Design review of a minibinder against a Streptomyces acyltransferase

The target was an acyltransferase from Streptomyces, possibly a single domain of it. Its site combined a helical face with an extended C-terminal tail, against which the first strand of an 89-residue minibinder paired.

Target sequence: MSSSEALLRLTVAALMYATGESQTDLGQGLRLSQGQVSRKQSGESGGSSWTLADLDRLSAHYGIPVSDLFCGVDHAVKCLPAHRRAATVGGLQTTITP

Starting binder: SPPERRVRSVTAVQFGDRALLSFRADGRQSFHPVSRAAKETLLAALRPVAAGEPAPIDEVELEPGFRLEYIDGALRIEIDGEVFLFRRQ

Predicted starting complex, target first:
């Protein structure tokens, strides 16, 4: 799993959390089933990746330019239009490895 | 009981009084909404274990379905029906 894919998946999970969306809700916005969203988010093998077309749909769905989806979770959450945002200032990210 | 998956990283994202945890293990990534307090307790246990030191706890349930246990030099993390093992490399 590449670090860019992992960052995107974390960013999407954070955006769903910030907006109160289920995977079913996001799927409706992206024209994907819940199962397709689940496989793209879990990183399981078999071609379960976010495609370039998916990025355009994510961008339209959240109102966030594609480039801003890759600048870190805090940045992406701050780019959400105010009416979509449930979370306040934050998105502070901490990573610990064993 | 569910299999124990060896953790490669734990990421926490904080949103005010809430947090999102992400575990990377076995080439997979999971996401778990938790309270800020539960996130802080988890991180406080992970840091010593990553450094080869004992966690400051034996066993605690932080929230329904979120339990930590320090056993044999590793932190066992049970969350949302999944089990992760965090052990210093």
């Amino acid at each position: 799993m590449s670090s860019s894919e992992a960052l995107l998946r974390l960013t999407v999970a954070a955006l769903m959390y910030a907006t109160g969306e289920s995977q079913t809700d996001l799927g409706q916005g992206l024209r994907l089933s819940q199962g397709q969203v689940s496989r793209k988010q879990s990183g399981e093998s078999g071609g379960s990746s976010w495609t370039l077309a998916d990025l355009d749909r994510l961008s339209a769905h959240y109102g966030i330019p594609v480039s801003d989806l890759f600048c870190g979770v805090d940045h992406a959450v701050k780019c959400l239009p105010a009416h979509r945002r449930a979370a306040t200032v934050g998105g502070l990210q901490t990573t610990i490895t064993p | 009981s569910p299999p124990e998956r060896r953790v490669r990283s734990v990421t926490a994202v904080q949103f005010g009084d809430r947090a999102l945890l992400s575990f990377r293990a076995d080439g997979r990534q999971s996401f778990h909404p938790v309270s800020r307090a539960a996130k802080e307790t988890l991180l406080a246990a992970l840091r010593p274990v990553a450094a080869g030191e004992p966690a400051p706890i034996d066993e605690v349930e932080l929230e329904p379905g979120f339990r930590l246990e320090y056993i044999d030099g590793a932190l066992r993390i049970e969350i949302d029906g999944e089990v992760f093992l965090f052990r210093r490399q």

All structures and binding outcomes here were predicted by computer, not measured. Each variant was compared with the parent sequence, meaning the best design up to that point. Target residues are labelled as such, and all others belong to the binder.

Variant 1. Ala12Leu + Arg18Tyr changed a first-strand residue whose backbone hydrogen-bonded to target Thr94, and a second-strand residue that lay against target Tyr17. The modelled interaction got much weaker. No reliable binding arrangement emerged, and neither swap could be singled out as the cause.

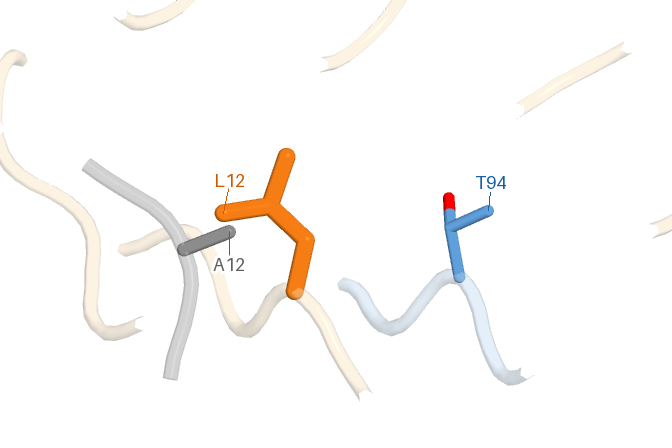
Ala12Leu beside target Thr94, with the old side chain in gray, the new one in orange and the target in blue. Each close-up shows one of several predicted models, with close polar atoms joined by dashes; the discussion ignores those that don't recur across predictions.

Variant 2. Gly16Lys added a side chain to a loop position that only grazed target Val89. The swap was predicted to strengthen binding and entered the parent sequence. Lys16 rested against target Thr88, suggesting that a long, flexible side chain could reach the loop leading into the target's tail.

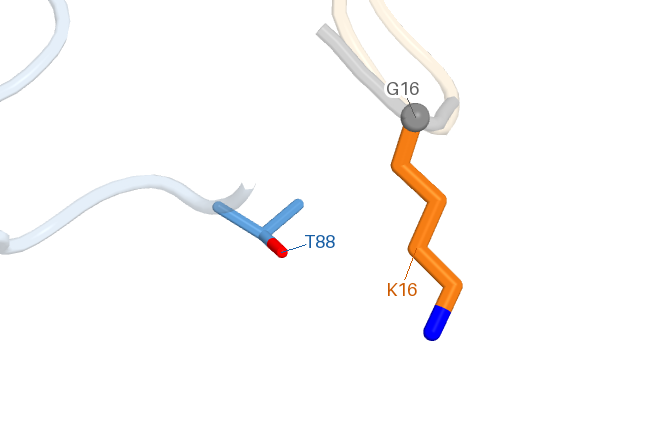
Gly16Lys with target Thr88.

Variant 3. Arg88Pro altered the binder's C-terminal loop, where the arginine brushed target Pro98. The modelled interaction got stronger, and the swap was kept. Proline made the same faint contact, while neighbouring Gln89 lost its packing on target Pro98. The contacts did not explain the gain, though proline may have steadied the chain end by restricting its backbone.

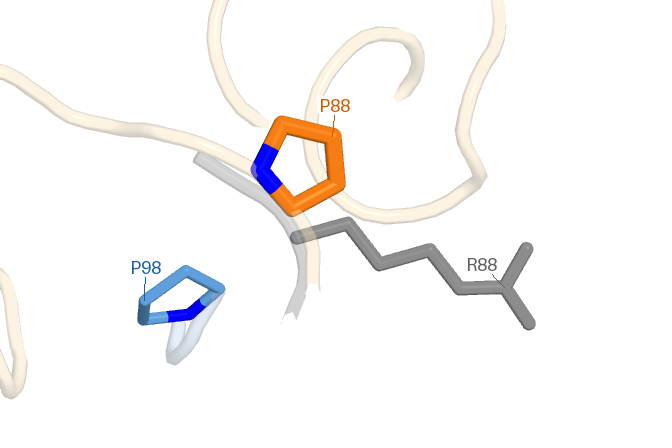
Arg88Pro near target Pro98.

Variant 4. Arg8Glu reversed the charge of a first-strand residue at the fringe of target Thr97 and Pro98. Predicted binding weakened. Glutamate kept the same marginal contacts, so the cost may have come from longer-range electrostatics or from effects within the binder.

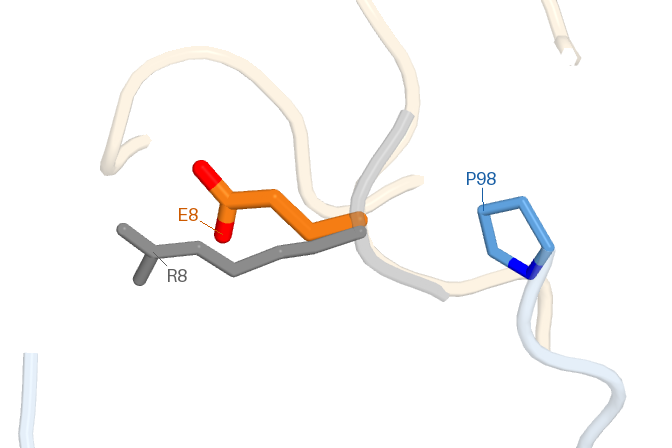
Arg8Glu near target Pro98.

Variant 5. Ser9Leu + Arg87Tyr replaced a first-strand serine that skimmed target residues Thr95 to Pro98, and a loop arginine just within reach of target Pro98. The pair was predicted to weaken binding greatly. Leu9 packed against target Thr95, Tyr87 stayed peripheral and Gln89 regained target Pro98, but Thr11 lost its hydrogen bond to target Thr95. Leucine may have crowded out that polar contact, although the swaps were not tested separately.

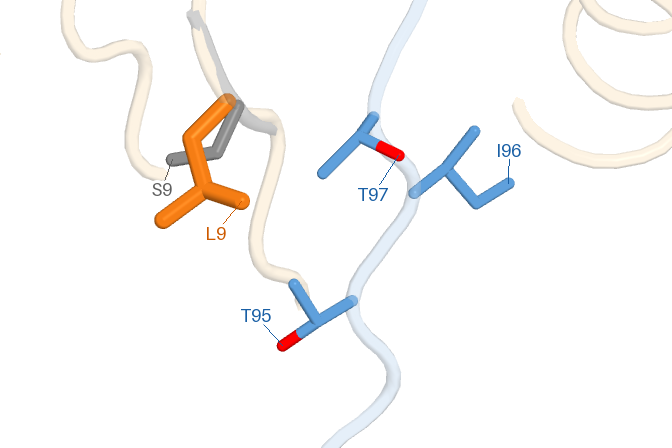
Ser9Leu alongside target Thr95, Ile96 and Thr97.

Variant 6. Ser22Val placed a branched, nonpolar side chain in the second strand, where serine had lightly touched target Leu10. The modelled interaction became far weaker, and the binder could not be placed with confidence. There may have been too little room for valine, or the serine hydroxyl may have supported the fold.

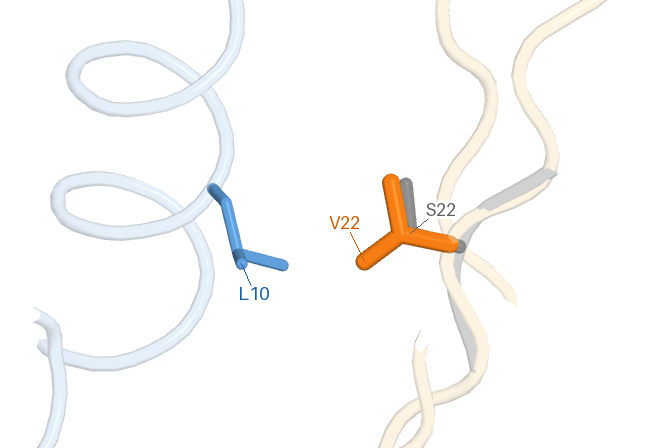
Ser22Val laid onto the parent's pose, with target Leu10.

Variant 7. Arg8Met + Val10Ser changed two first-strand residues: Arg8 grazed target Thr97 and Pro98, and Val10 shared a backbone hydrogen bond with target Ile96. Predicted binding weakened sharply. Both positions kept their contacts, which left the loss unexplained. Serine favors strands less than valine does, but its effect could not be separated from that of the methionine.

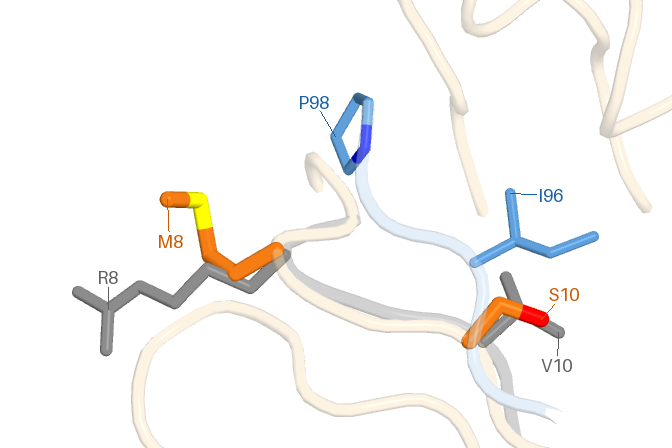
Arg8Met + Val10Ser with target Ile96 and Pro98.

Variant 8. Arg8Gln put a neutral, polar residue in place of the arginine bordering target Thr97 and Pro98. The modelled interaction got weaker. Those light contacts persisted, while Phe15 lost its packing against target Val77. Every replacement of Arg8 so far had removed a positive charge, suggesting that the charge mattered despite little direct contact.

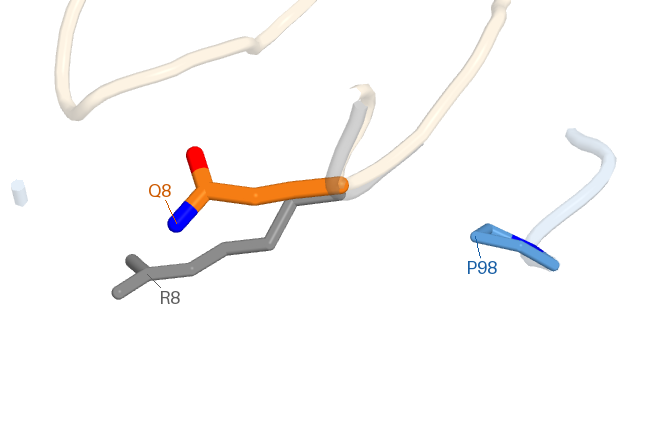
Arg8Gln near target Pro98.

Variant 9. Lys16Trp replaced the loop lysine, which had no consistent target contact in the model of the current parent sequence. This swap was predicted to make binding much weaker. Tryptophan only brushed target Val89, so it probably gave up a well-solvated charge without finding a surface to bury its ring against.

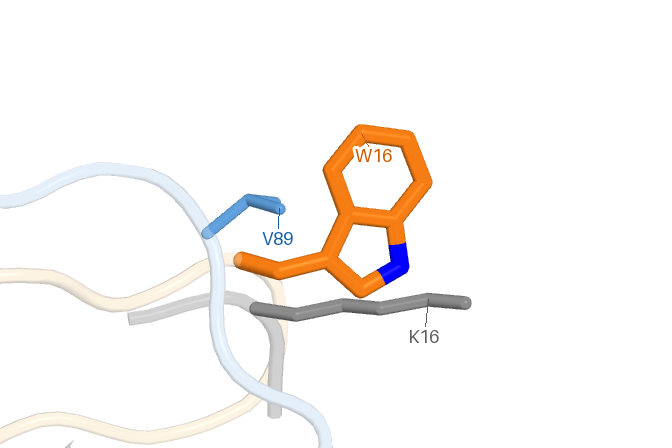
Lys16Trp with target Val89.

Variant 10. Phe31Trp enlarged a third-strand aromatic that sat among target Arg9, Leu10, Ala13 and Gln41. The modelled interaction weakened greatly, leaving no dependable pose. The likely reason was that this patch on the helices accommodated a phenyl ring but not the larger indole.

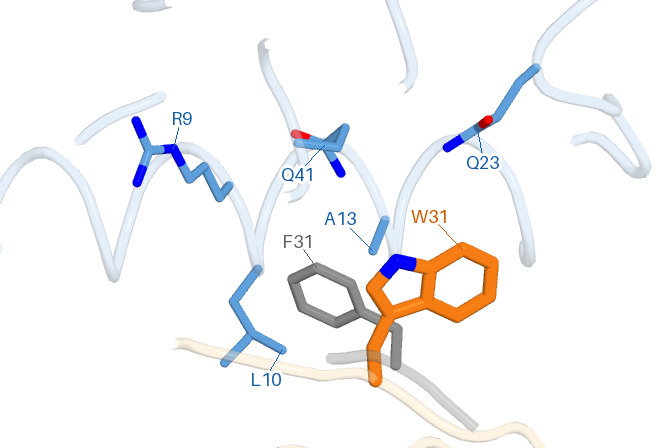
Phe31Trp with target Arg9, Leu10, Ala13, Gln23 and Gln41.

Variant 11. Arg18Gly + Leu20Ile altered the second strand, where Arg18 leaned on target Tyr17 and Leu20 covered target Ala13 and Ala14. Binding was predicted to be far weaker, and the complex had no well-defined arrangement. Glycine removed a packing side chain and isoleucine moved a branch closer to the backbone, so either could have spoiled the fit to the helix.

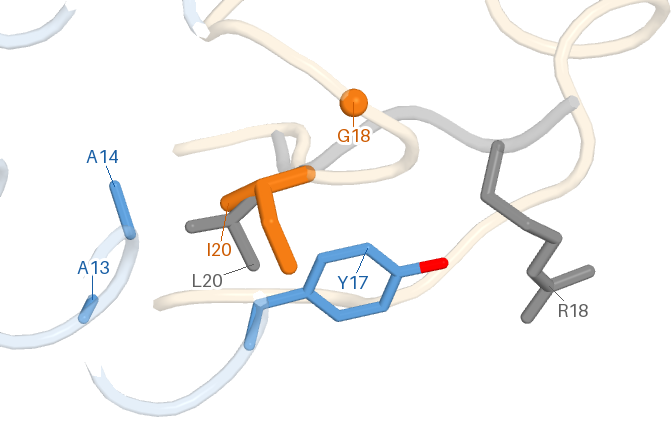
Arg18Gly + Leu20Ile laid onto the parent's pose, with target Ala13, Ala14 and Tyr17.

Variant 12. Ser30Ala + Pro33Thr changed two third-strand residues, neither in steady contact with the target in the parent sequence. The modelled interaction got stronger, and both swaps were carried forward. Ala30 still made no lasting contact, but Thr33 packed against target Tyr17. Along the tail, Val13 moved from target Gly91 to Gln93, while Gln14 traded backbone bonds with target Gly91 and Leu92 for a bond to target Gly90 and packing on target Gly91. Removing proline may have let the strand settle against the helix, though neither swap was isolated.

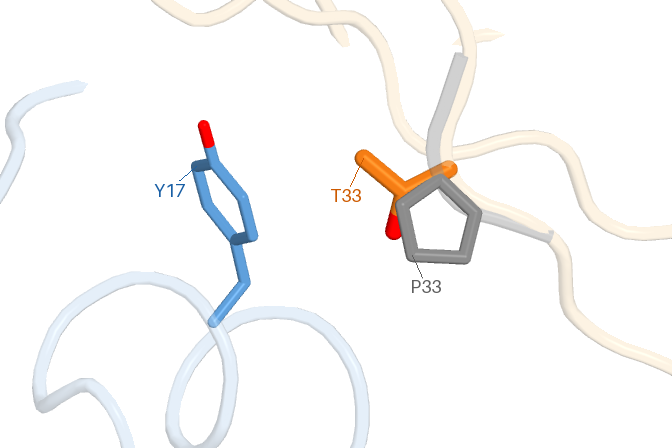
Pro33Thr with target Tyr17.

Variant 13. Arg18Met exchanged the arginine lying on target Tyr17 for a long, uncharged side chain. Predicted binding became much weaker, with no trustworthy placement of the binder. Arginine's charged, flat end can interact favorably with an aromatic ring, and losing that would also fit the paired swaps that put tyrosine or glycine here.

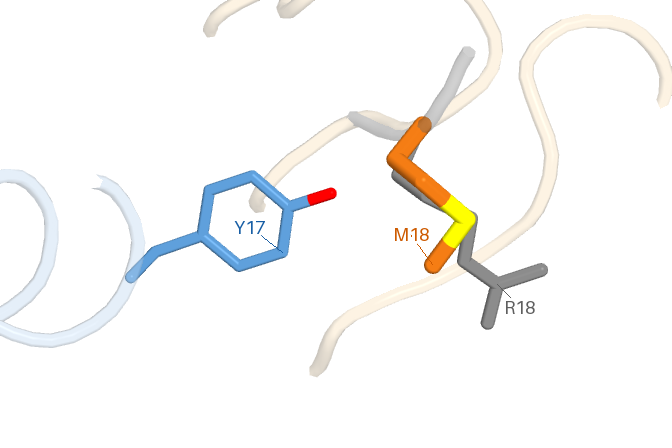
Arg18Met laid onto the parent's pose, with target Tyr17.

Variant 14. Gln14Pro replaced a first-strand residue that bonded through its backbone to target Gly90 and packed against target Gly91. The modelled interaction got far weaker. The binder shifted: Pro14 met target Leu92, Val13 left target Leu10 and Val73, and Phe15 left target Ala14. Thr41 reached target Leu10, and Glu40 came against the like-charged target Asp74. Proline lacks a backbone amide hydrogen and probably disrupted the strand pairing.

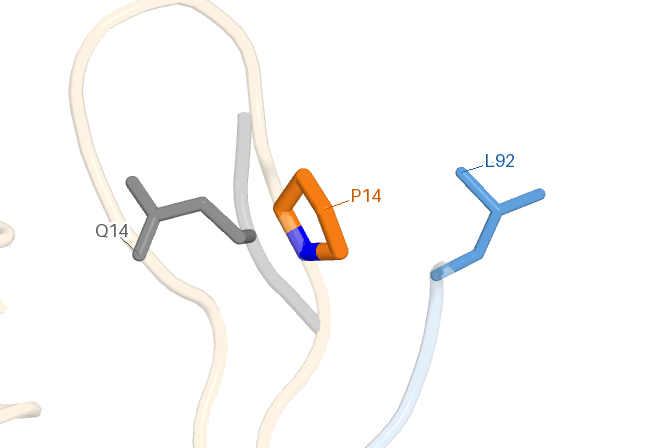
Gln14Pro with target Leu92, the old binder laid onto the new pose.

Variant 15. Lys16Thr shortened the loop residue, which by now lightly touched target Thr88 and Gly90. The swap was predicted to weaken binding severely, and no reliable pose remained. Taken with glycine and tryptophan, this suggested that the position benefited from lysine's flexible reach, its charge, or both.

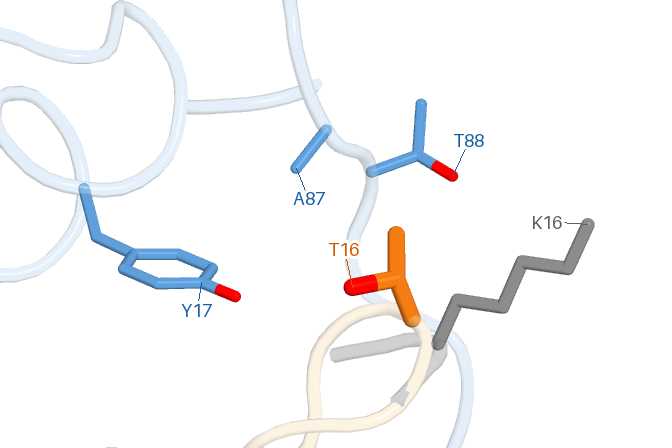
Lys16Thr laid onto the parent's pose, with target Tyr17, Ala87 and Thr88.

Variant 16. Arg24Lys changed a second-strand residue that hydrogen-bonded to the backbone of target Met1 and rested on target Ala6. The modelled interaction was much weaker. Lys24 bonded instead to the backbone of target Ala87, while Val13 lost target Gln93 and Gln14 lost target Gly90 and Gly91. Positive charge alone seemed insufficient, perhaps because arginine's broader hydrogen-bonding group held the target's N-terminus.

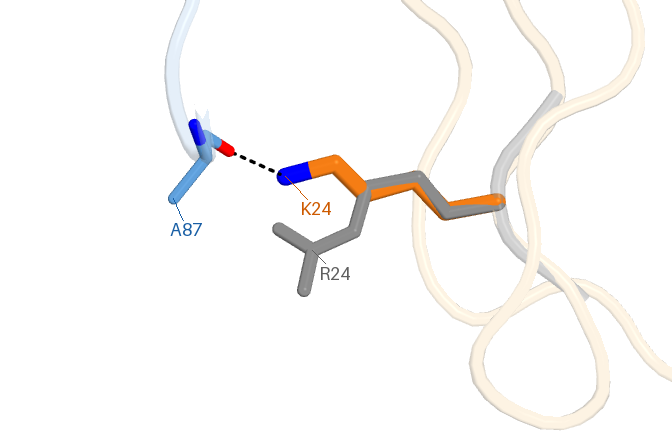
Arg24Lys with target Ala87, the old binder laid onto the new pose.

Variant 17. Gln29Glu + Leu46Phe involved both parts of the site. Third-strand Gln29 packed against target Met1, Ala6 and Arg9 and bonded to the backbones of target Ala6 and Ser42, while helical Leu46 touched target Ile96. Together the swaps were predicted to weaken binding greatly. Glu29 retained only target Met1 and Ser42, Phe46 still met target Ile96, and contacts around Gln14 and Phe15 rearranged. Glutamate cannot donate a side-chain hydrogen bond as glutamine does, a plausible cause, although the bulkier Phe46 may have contributed.

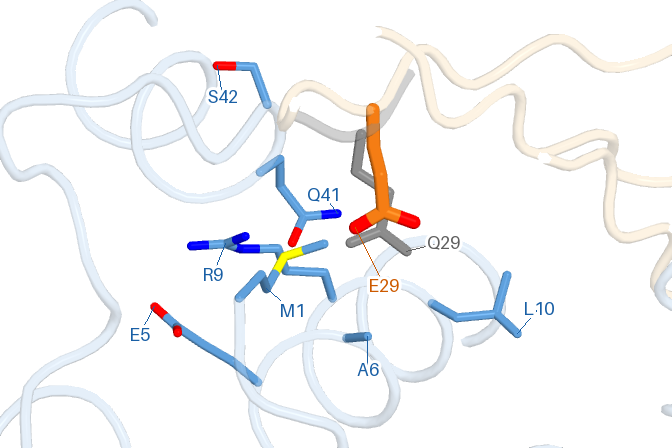
Gln29Glu with target Met1, Ala6, Arg9, Ser42 and their neighbours.

The best design was variant 12, which carried Gly16Lys + Ser30Ala + Pro33Thr + Arg88Pro. Its modelled interaction was far stronger than that of the starting binder, and its interface was predicted with confidence.

Final binder: SPPERRVRSVTAVQFKDRALLSFRADGRQAFHTVSRAAKETLLAALRPVAAGEPAPIDEVELEPGFRLEYIDGALRIEIDGEVFLFRPQ

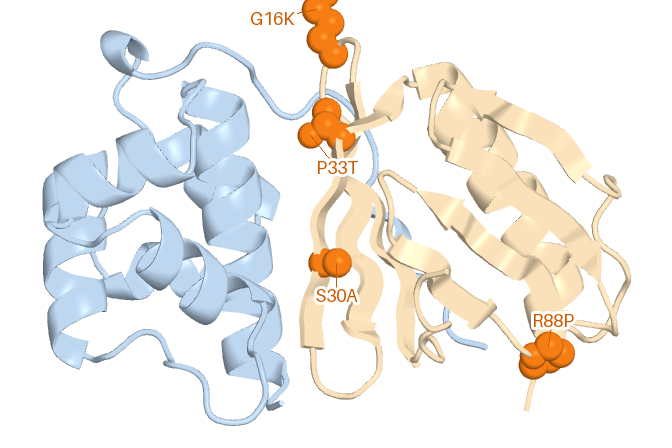
The final complex, with the target in pale blue, the binder in pale orange and side chains that differ from the start as orange spheres.

The predictions favored a binder that held both the tail and the helical face. On the tail, Val10, Ala12 and Gln14 supplied backbone pairing, Thr11 hydrogen-bonded to target Thr95, and nonpolar Leu43, Leu46 and Phe86 gathered around target Ile96. On the helices, Val13, Phe15, Leu20 and Phe31 provided hydrophobic packing, with Arg18 and Thr33 against target Tyr17. Near the target's N-terminus, the preferred side chains were the hydrogen-bond donors Arg24 and Gln29.

At the edges, the predictions favored arginine at binder position 8, lysine at 16 and proline at 88. They disfavored proline at 14, added bulk at 22 or 31, and the tested replacements of Arg18 and Arg24, even lysine for the latter.